# Mutating a minibinder against a streptococcal phenylalanine–tRNA ligase subunit

The site on the Streptococcus phenylalanine–tRNA ligase beta subunit posed a problem of mixed chemistry. Its strands carried hydrophobic side chains among charged ones, bordered by histidines and acidic loops, so a binder had to cover nonpolar surface without leaving buried polar groups unpaired.

Target sequence: MLLKSIYQLLKVNEPALIFEDITKYPSVSRDIALLLAESVSHHDIVSAIESSGVKRLTAIKLFDVYAGNNIAEGYKSMAYSLTFQNPNDNLTDEEVAKYMEKITKSLVEKVNAEIR

Starting minibinder, 93 residues: SREERRETYERFAKGLEKLEKKKELGLEDLISDSEVNEVFRIGSIPLLELFEEKGISFGAFKKIMNELEEIKKKDPIRGLQLMKEAIEFLESN

Computed backbone of the complex, before any changes:
């Protein structure tokens, strides 16, 4: 019983030794600010970003909401941090720029976002 | 997403706790406007997400945020405490 429990712990740690730490390349994050109709929800925006088909996108994080001065009535601004990672290599700035273009296009098409 | 909301809430709660400790120690003069505003911004994220989850309009969210902002201007820690209470109320209901 005790030896089997110890062995299970060692077995779980063994998969971590299969180059996960060695082959894990740095994440790259980019911020994007959106002007949106108030009716567009956070869920709608996440859905639009996910539907862009960018497979290397690993996180979508809302980090600011604004509807004060300089925003037309009926509109709001929402800012997102988008995180990308290639499990097999570093990401280049050119690759990330292409991902942002795809995501931007989906946001314009699906939720009529204005990119700020 | 629910895990991300909890992480953001915890950052907000820690920021508020830090400010409460400063006030408790008589160090209120060391609390900057930018520090208060950063904690307020962080808290607005889970609050918005909960409003959307409950089907509550953005207009109602704006009204609550304006009220919280006015309280924050007069008593920064109290404004943040009320924001925390609102988040916790919505999580429980």
């Amino acid at each position: 019983m005790l030896l089997k429990s110890i062995y299970q712990l060692l077995k779980v740690n063994e998969p971590a030794l299969i180059f996960e730490d060695i082959t894990k390349y740095p994440s790259v994050s980019r911020d994007i600010a959106l002007l949106l109709a108030e009716s567009v929800s956070h869920h709608d925006i996440v859905s639009a970003i996910e539907s862009s088909g960018v497979k290397r996108l690993t996180a979508i994080k809302l980090f600011d909401v604004y509807a004060g001065n300089n925003i037309a009535e009926g509109y709001k601004s929402m800012a997102y941090s988008l995180t990308f990672q290639n499990p097999n290599d570093n990401l280049t700035d050119e690759e990330v720029a292409k991902y942002m273009e795809k995501i931007t296009k989906s946001l314009v098409e699906k939720v009529n976002a204005e990119i700020r | 997403s629910r895990e991300e909301r909890r992480e953001t809430y915890e950052r907000f709660a820690k920021g508020l706790e830090k400010l409460e400790k400063k006030k408790e120690l008589g160090l209120e003069d060391l609390i900057s406007d930018s520090e208060v505003n950063e904690v307020f911004r962080i808290g607005s994220i889970p609050l918005l997400e909960l409003f959307e989850e409950k089907g509550i309009s953005f207009g109602a969210f704006k009204k609550i945020m304006n009220e919280l902002e006015e309280i924050k201007k007069k008593d920064p820690i109290r404004g943040l405490q009320l924001m925390k209470e609102a988040i916790e109320f919505l999580e429980s209901n």

All structures were computed, and each outcome reflects how a structure prediction model scored the interface, not a measurement. Residues belong to the binder unless labelled as the target's, and the parent sequence means the best design at that point.

## Tyrosine in place of Glu52, asparagine in place of Phe58

Glu52, on helix 2, touched target Ser41 and hydrogen-bonded to the backbone of target His42. Phe58, on helix 3, lay against target Glu38, Val65, Ala67 and Lys76. Predicted affinity decreased sharply. The variant could not be placed reliably, perhaps because two contact patches changed at once.

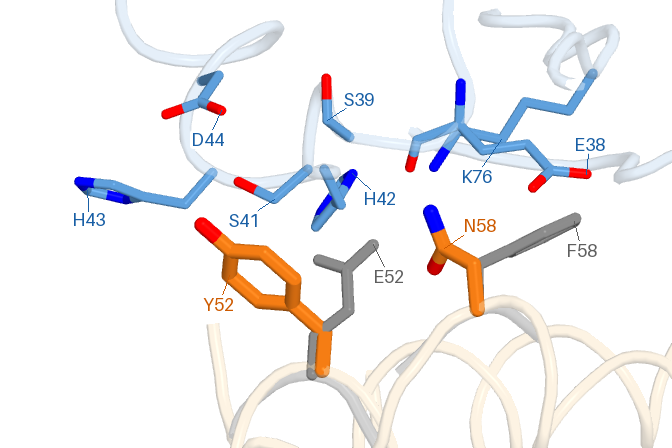
Tyr52 and Asn58 on the parent pose near target Glu38, Ser41, His42 and Lys76, with old side chains gray, new ones orange and target residues blue. Throughout, dashed lines are the polar contacts of just the one model drawn; the text follows the consensus of the predictions, so the two can differ.

## Isoleucine in place of Arg11, proline in place of Glu28

Neither Arg11, on helix 1, nor Glu28, in a loop, touched the target consistently. The variant was superior by the score and became the parent sequence. The new residues also lacked stable contacts, leaving the gain unexplained.

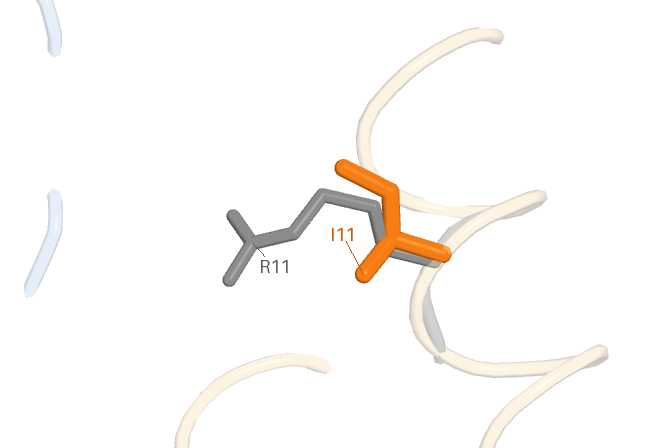
Isoleucine in place of Arg11, with no target residue near enough to draw.

## Threonine in place of Ile45, glutamine in place of Glu52

Ile45, on helix 2, covered target strand residues Leu62, Phe63 and Asp64, while Glu52 met target His42. The pair was computed to be strongly unfavorable. No dependable pose emerged; threonine may have been too small and polar for the strand.

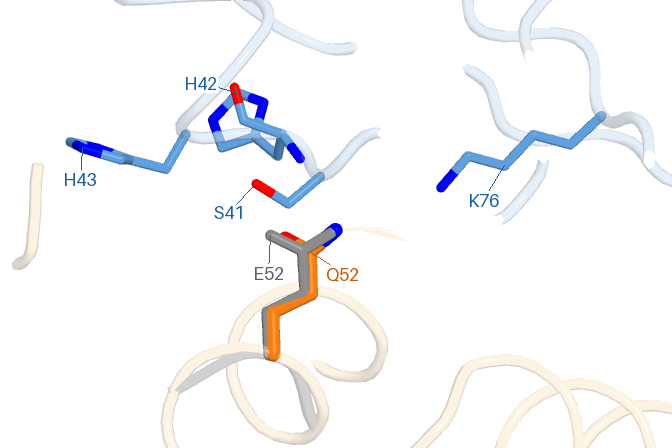
Glutamine in place of Glu52 on the parent pose, near target Ser41 and His42.

## Alanine in place of Thr8, histidine in place of Ile45

Thr8, on helix 1, hydrogen-bonded to target Lys61, beside the stretch under Ile45. This variant was far inferior by the score, and its placement was uncertain. Either the missing hydroxyl or a polar ring on the strand could have been responsible.

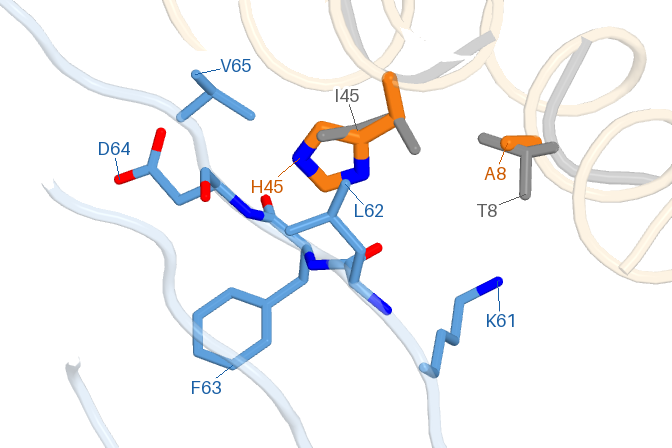
Ala8 and His45 on the parent pose, along target Lys61 to Val65.

## Asparagine in place of Glu49, glutamine in place of Glu52

Both helix 2 glutamates rested against target His42. Predicted affinity fell steeply, with no clear binding mode. Removing two negative charges near that histidine may have mattered, as may asparagine's shorter reach.

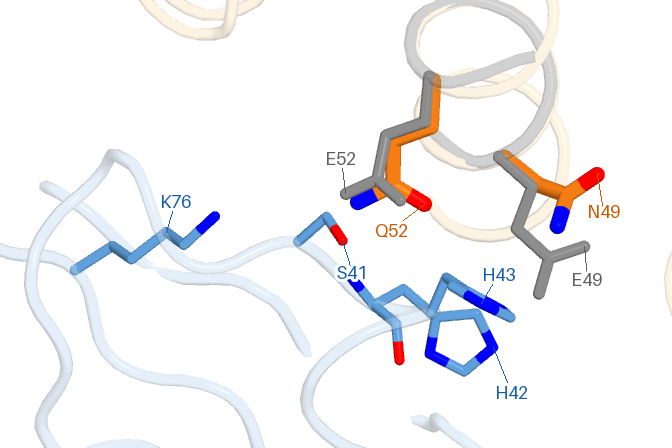
Asn49 and Gln52 on the parent pose, near target Ser41, His42 and His43.

## Valine in place of Arg41, serine in place of Glu52

Arg41, on helix 2, touched target Asp64 and hydrogen-bonded to the target backbone at Phe63, as Glu52 did at target His42. The mutations were computed to be highly unfavorable. The pose was unresolved, plausibly because neither short replacement could supply those bonds.

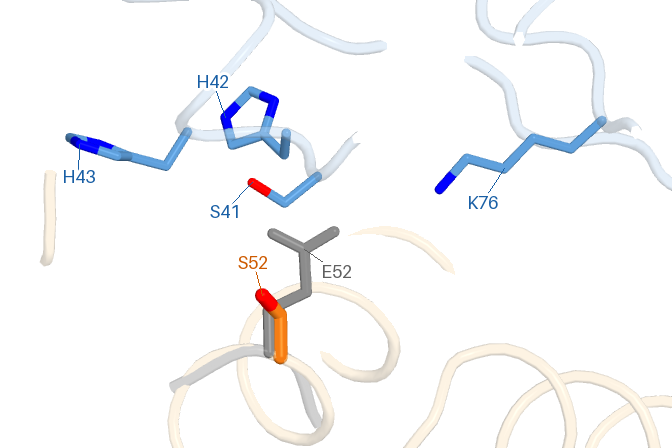
Serine in place of Glu52 on the parent pose, near target Ser41 and His42.

## Leucine in place of Glu4, methionine in place of Ile45

Glu4, on helix 1, grazed target Ile60, and Ile45 sat farther along that strand. Predicted affinity decreased greatly, and no trustworthy pose remained. Hydrophobicity alone may not have sufficed at position 45, although that mutation was not isolated.

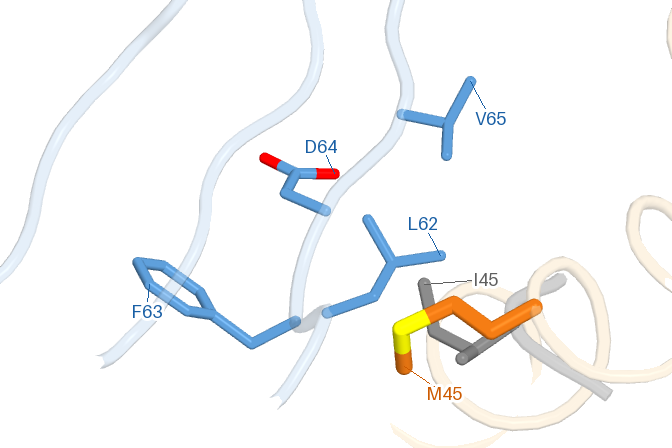
Methionine in place of Ile45, beside target Leu62 to Val65.

## Isoleucine in place of Thr8, serine in place of Glu52

Thr8 and Glu52 hydrogen-bonded to target Lys61 and His42, respectively. The variant was markedly inferior by the score. Its position was ill defined, possibly because isoleucine lacked a hydroxyl and serine lacked reach.

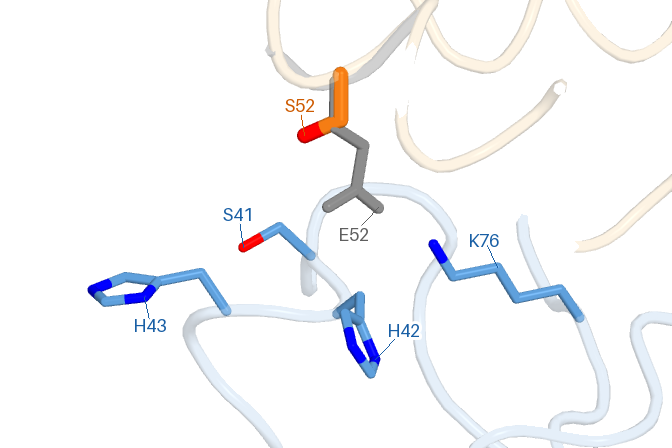
Ser52 on the parent pose, near target Ser41, His42 and Lys76.

## Valine in place of Lys18, lysine in place of Ser44

Lys18, on helix 1, and Ser44, on helix 2, had no persistent target contacts. Predicted affinity increased greatly, and both mutations were carried forward. Lys44 formed a salt bridge with target Asp64, lay against target Val65 and hydrogen-bonded to its backbone. Val18 gained no contact, so lysine's long chain and positive tip were the likelier cause.

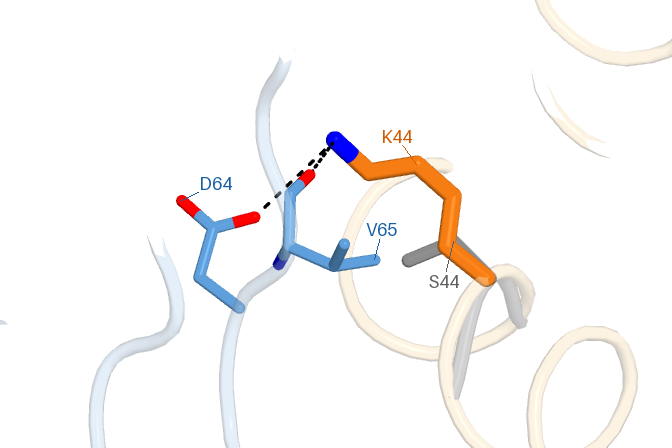
Lysine in place of Ser44 by target Asp64 and Val65, with the old binder overlaid on the new pose.

## Phenylalanine in place of Glu52, asparagine in place of Phe58

Glu52 engaged target His42, and Phe58 covered the patch around target Val65. The pair was computed to be very unfavorable and gave no credible pose. A ring at position 52 apparently could not make up for what was removed.

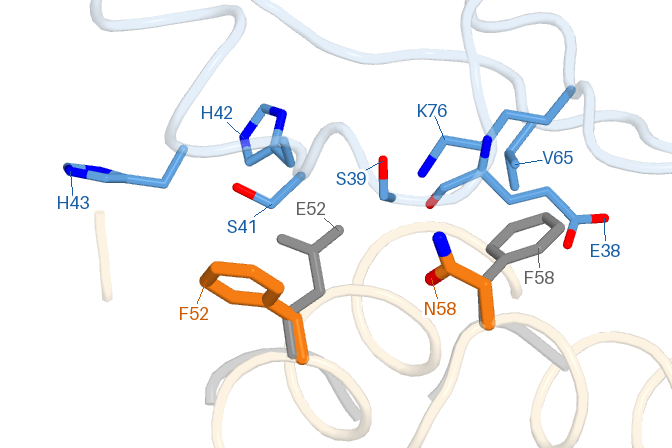
Phe52 and Asn58 on the parent pose, near target Glu38, His42, Val65 and Lys76.

## Lysine in place of Glu10, leucine in place of Glu49

Glu10, on helix 1, had no regular target partner, while Glu49 touched target His42. Predicted affinity increased, making this the parent sequence. Leu49 kept that contact, perhaps offering the histidine ring a better nonpolar surface. Lys10 stayed off the interface but could have contributed indirectly.

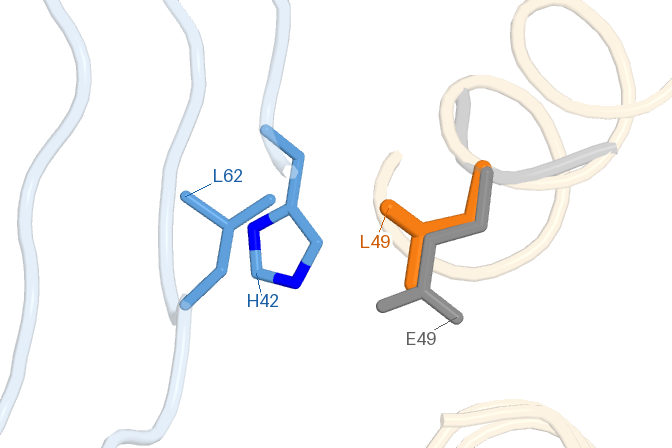
Leucine in place of Glu49, near target His42 and Leu62.

## Leucine in place of Arg41, glutamine in place of Leu49

Arg41 bonded to the backbone of target Phe63, and Leu49 leaned on target His42. By the score, the variant was far inferior. Leu41 still touched target Asp64 but lost the backbone bond. A hydrogen bond from Gln49 to target His42 and new contacts near the target's N-terminus seemingly did not compensate.

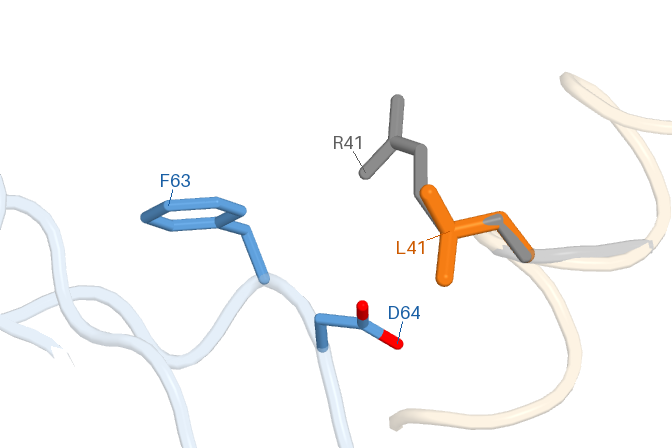
Leucine in place of Arg41 by target Phe63 and Asp64, with the old binder overlaid on the new pose.

## Tyrosine in place of Leu48, lysine in place of Glu52

Leu48, on helix 2, contacted target Val65, and Glu52 held target His42. Predicted affinity dropped substantially. Tyr48 kept its contact, reached target Met78 and hydrogen-bonded to target Lys76, but Lys52 only brushed target Ser41, and Lys62 lost its salt bridge to target Glu38. Those losses probably outweighed the additions.

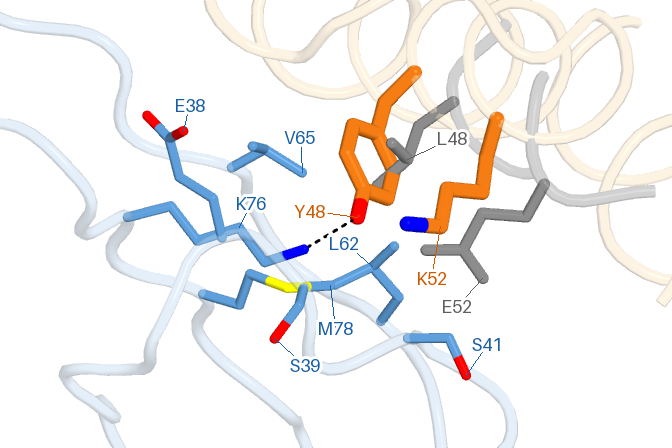
Tyr48 and Lys52 among target Ser41, Val65, Lys76 and Met78.

## Isoleucine in place of Arg41, phenylalanine in place of Ile45

Together, Arg41 and Ile45 spanned target Leu62 to Asp64. The change was computed to be strongly unfavorable. Ile41 lost the backbone bond and Phe45 retained only target Leu62, suggesting a poorer fit to the strand despite added contacts at the target's N-terminus.

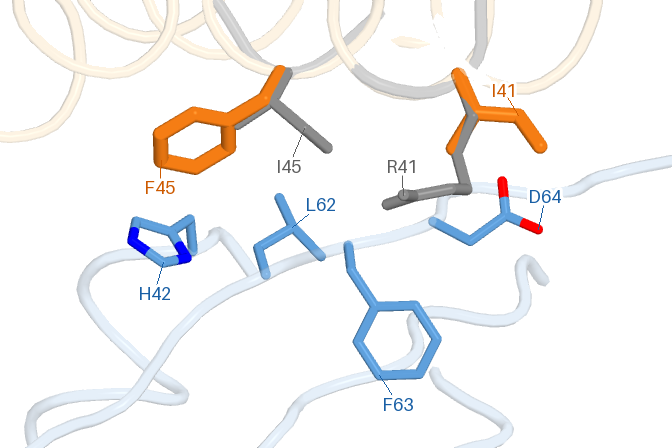
Ile41 and Phe45 by target Leu62 to Asp64, with the old binder overlaid on the new pose.

## Valine in place of Lys44, histidine in place of Lys62

Lys44 paired with target Asp64, and Lys62, on helix 3, with target Glu38 and Glu73. Predicted affinity decreased sharply. His62 hydrogen-bonded to the backbone of target Ala67, but the salt bridges vanished, and Arg41 and Phe61 lost strand contacts. Positive charge facing these acids appeared important.

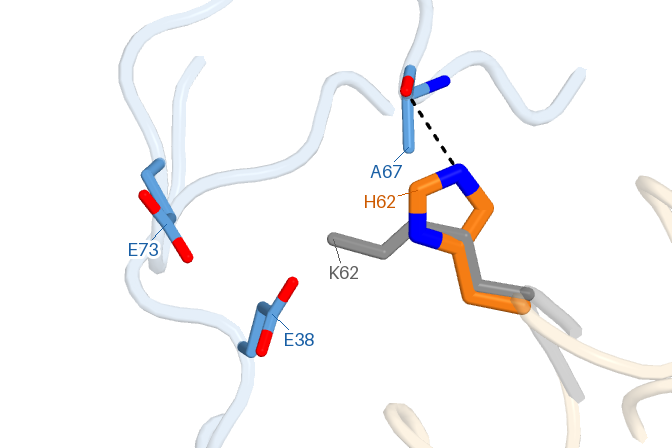
Histidine in place of Lys62, near target Glu38, Ala67 and Glu73.

## Arginine in place of Glu4, serine in place of Arg41

Glu4 skimmed target Ile60 to Leu62, while Arg41 bonded to target Phe63. The variant was inferior by the score. Both replacements made only glancing contact, and new interactions with target Leu2 and Leu3 presumably fell short of replacing the arginine's backbone bond.

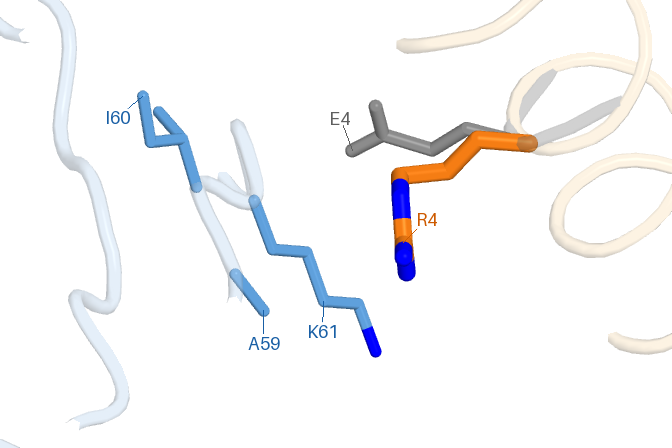
Arginine in place of Glu4 by target Ala59 to Lys61, with the old binder overlaid on the new pose.

## Alanine in place of Glu4, aspartate in place of Phe58

Glu4 was peripheral, whereas Phe58 nestled against target Glu38 and Val65. The pair was computed to be highly unfavorable. Neither new residue held a contact, the binder shifted, and Lys62 lost its bridge to target Glu38, although Glu52 gained one to target Lys76. Aspartate likely sacrificed packing and repelled the nearby target glutamate.

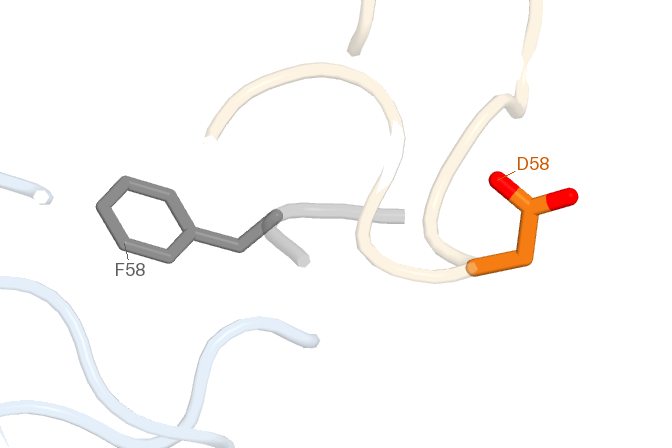
Aspartate in place of Phe58, with the old binder overlaid on the new pose and no target residue near enough to draw.

## Valine in place of Lys44, aspartate in place of Phe58

Both original residues touched target Val65, and Lys44 also paired with target Asp64. Predicted affinity fell heavily. No reliable complex emerged, consistent with losing a salt bridge and an aromatic contact together.

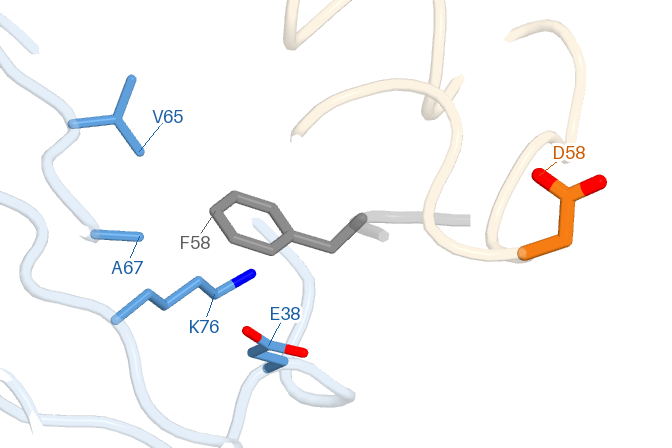
Asp58 on the parent pose, near target Glu38, Val65, Ala67 and Lys76.

## Glutamate in place of Ile45, asparagine in place of Phe61

Ile45 covered target Leu62 to Asp64, and Phe61, on helix 3, met target Val65. The variant was much inferior by the score and had no settled pose. Polar replacements probably suited this surface poorly, especially an acid beside target Asp64.

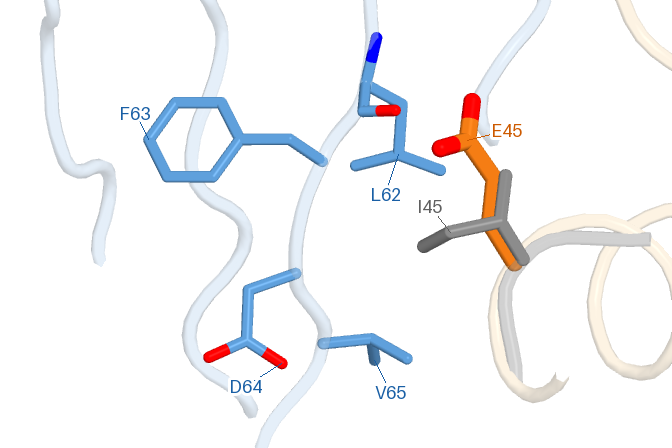
Glutamate in place of Ile45 on the parent pose, along target Leu62 to Val65.

## The resulting design and the target's preferences

The best design carried Lys10, Ile11, Val18, Pro28, Lys44 and Leu49. It was far superior to the start by the score, with a confidently predicted interface.

Final sequence: SREERRETYKIFAKGLEVLEKKKELGLPDLISDSEVNEVFRIGKIPLLLLFEEKGISFGAFKKIMNELEEIKKKDPIRGLQLMKEAIEFLESN

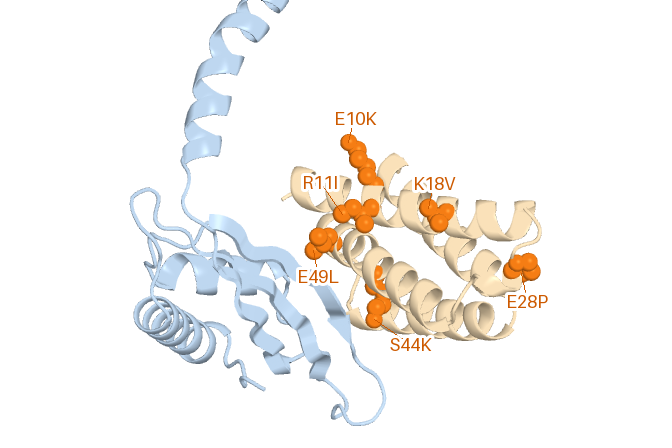
The final complex, with the target pale blue, the binder pale orange and mutated side chains as orange spheres.

Because mutations came in pairs, individual preferences remained inferences. Along the target strand, the predictions favored long cationic side chains, Arg41 and Lys44, that reached the backbone and target Asp64. They favored aliphatic Ile45 and Leu48 and aromatic Phe58 and Phe61 as cover from target Leu62 to Ala67. At the edges, they favored nonpolar Leu49 and hydrogen-bonding Glu52 against target His42, and Lys62 between target Glu38 and Glu73.

The predictions argued against polar replacements for Ile45, Phe58 or Phe61 and against removing the interface's positive charges. Every variant that replaced Arg41, Ile45 or Glu52 was inferior by the score, even when position 45 stayed hydrophobic or new contacts appeared elsewhere.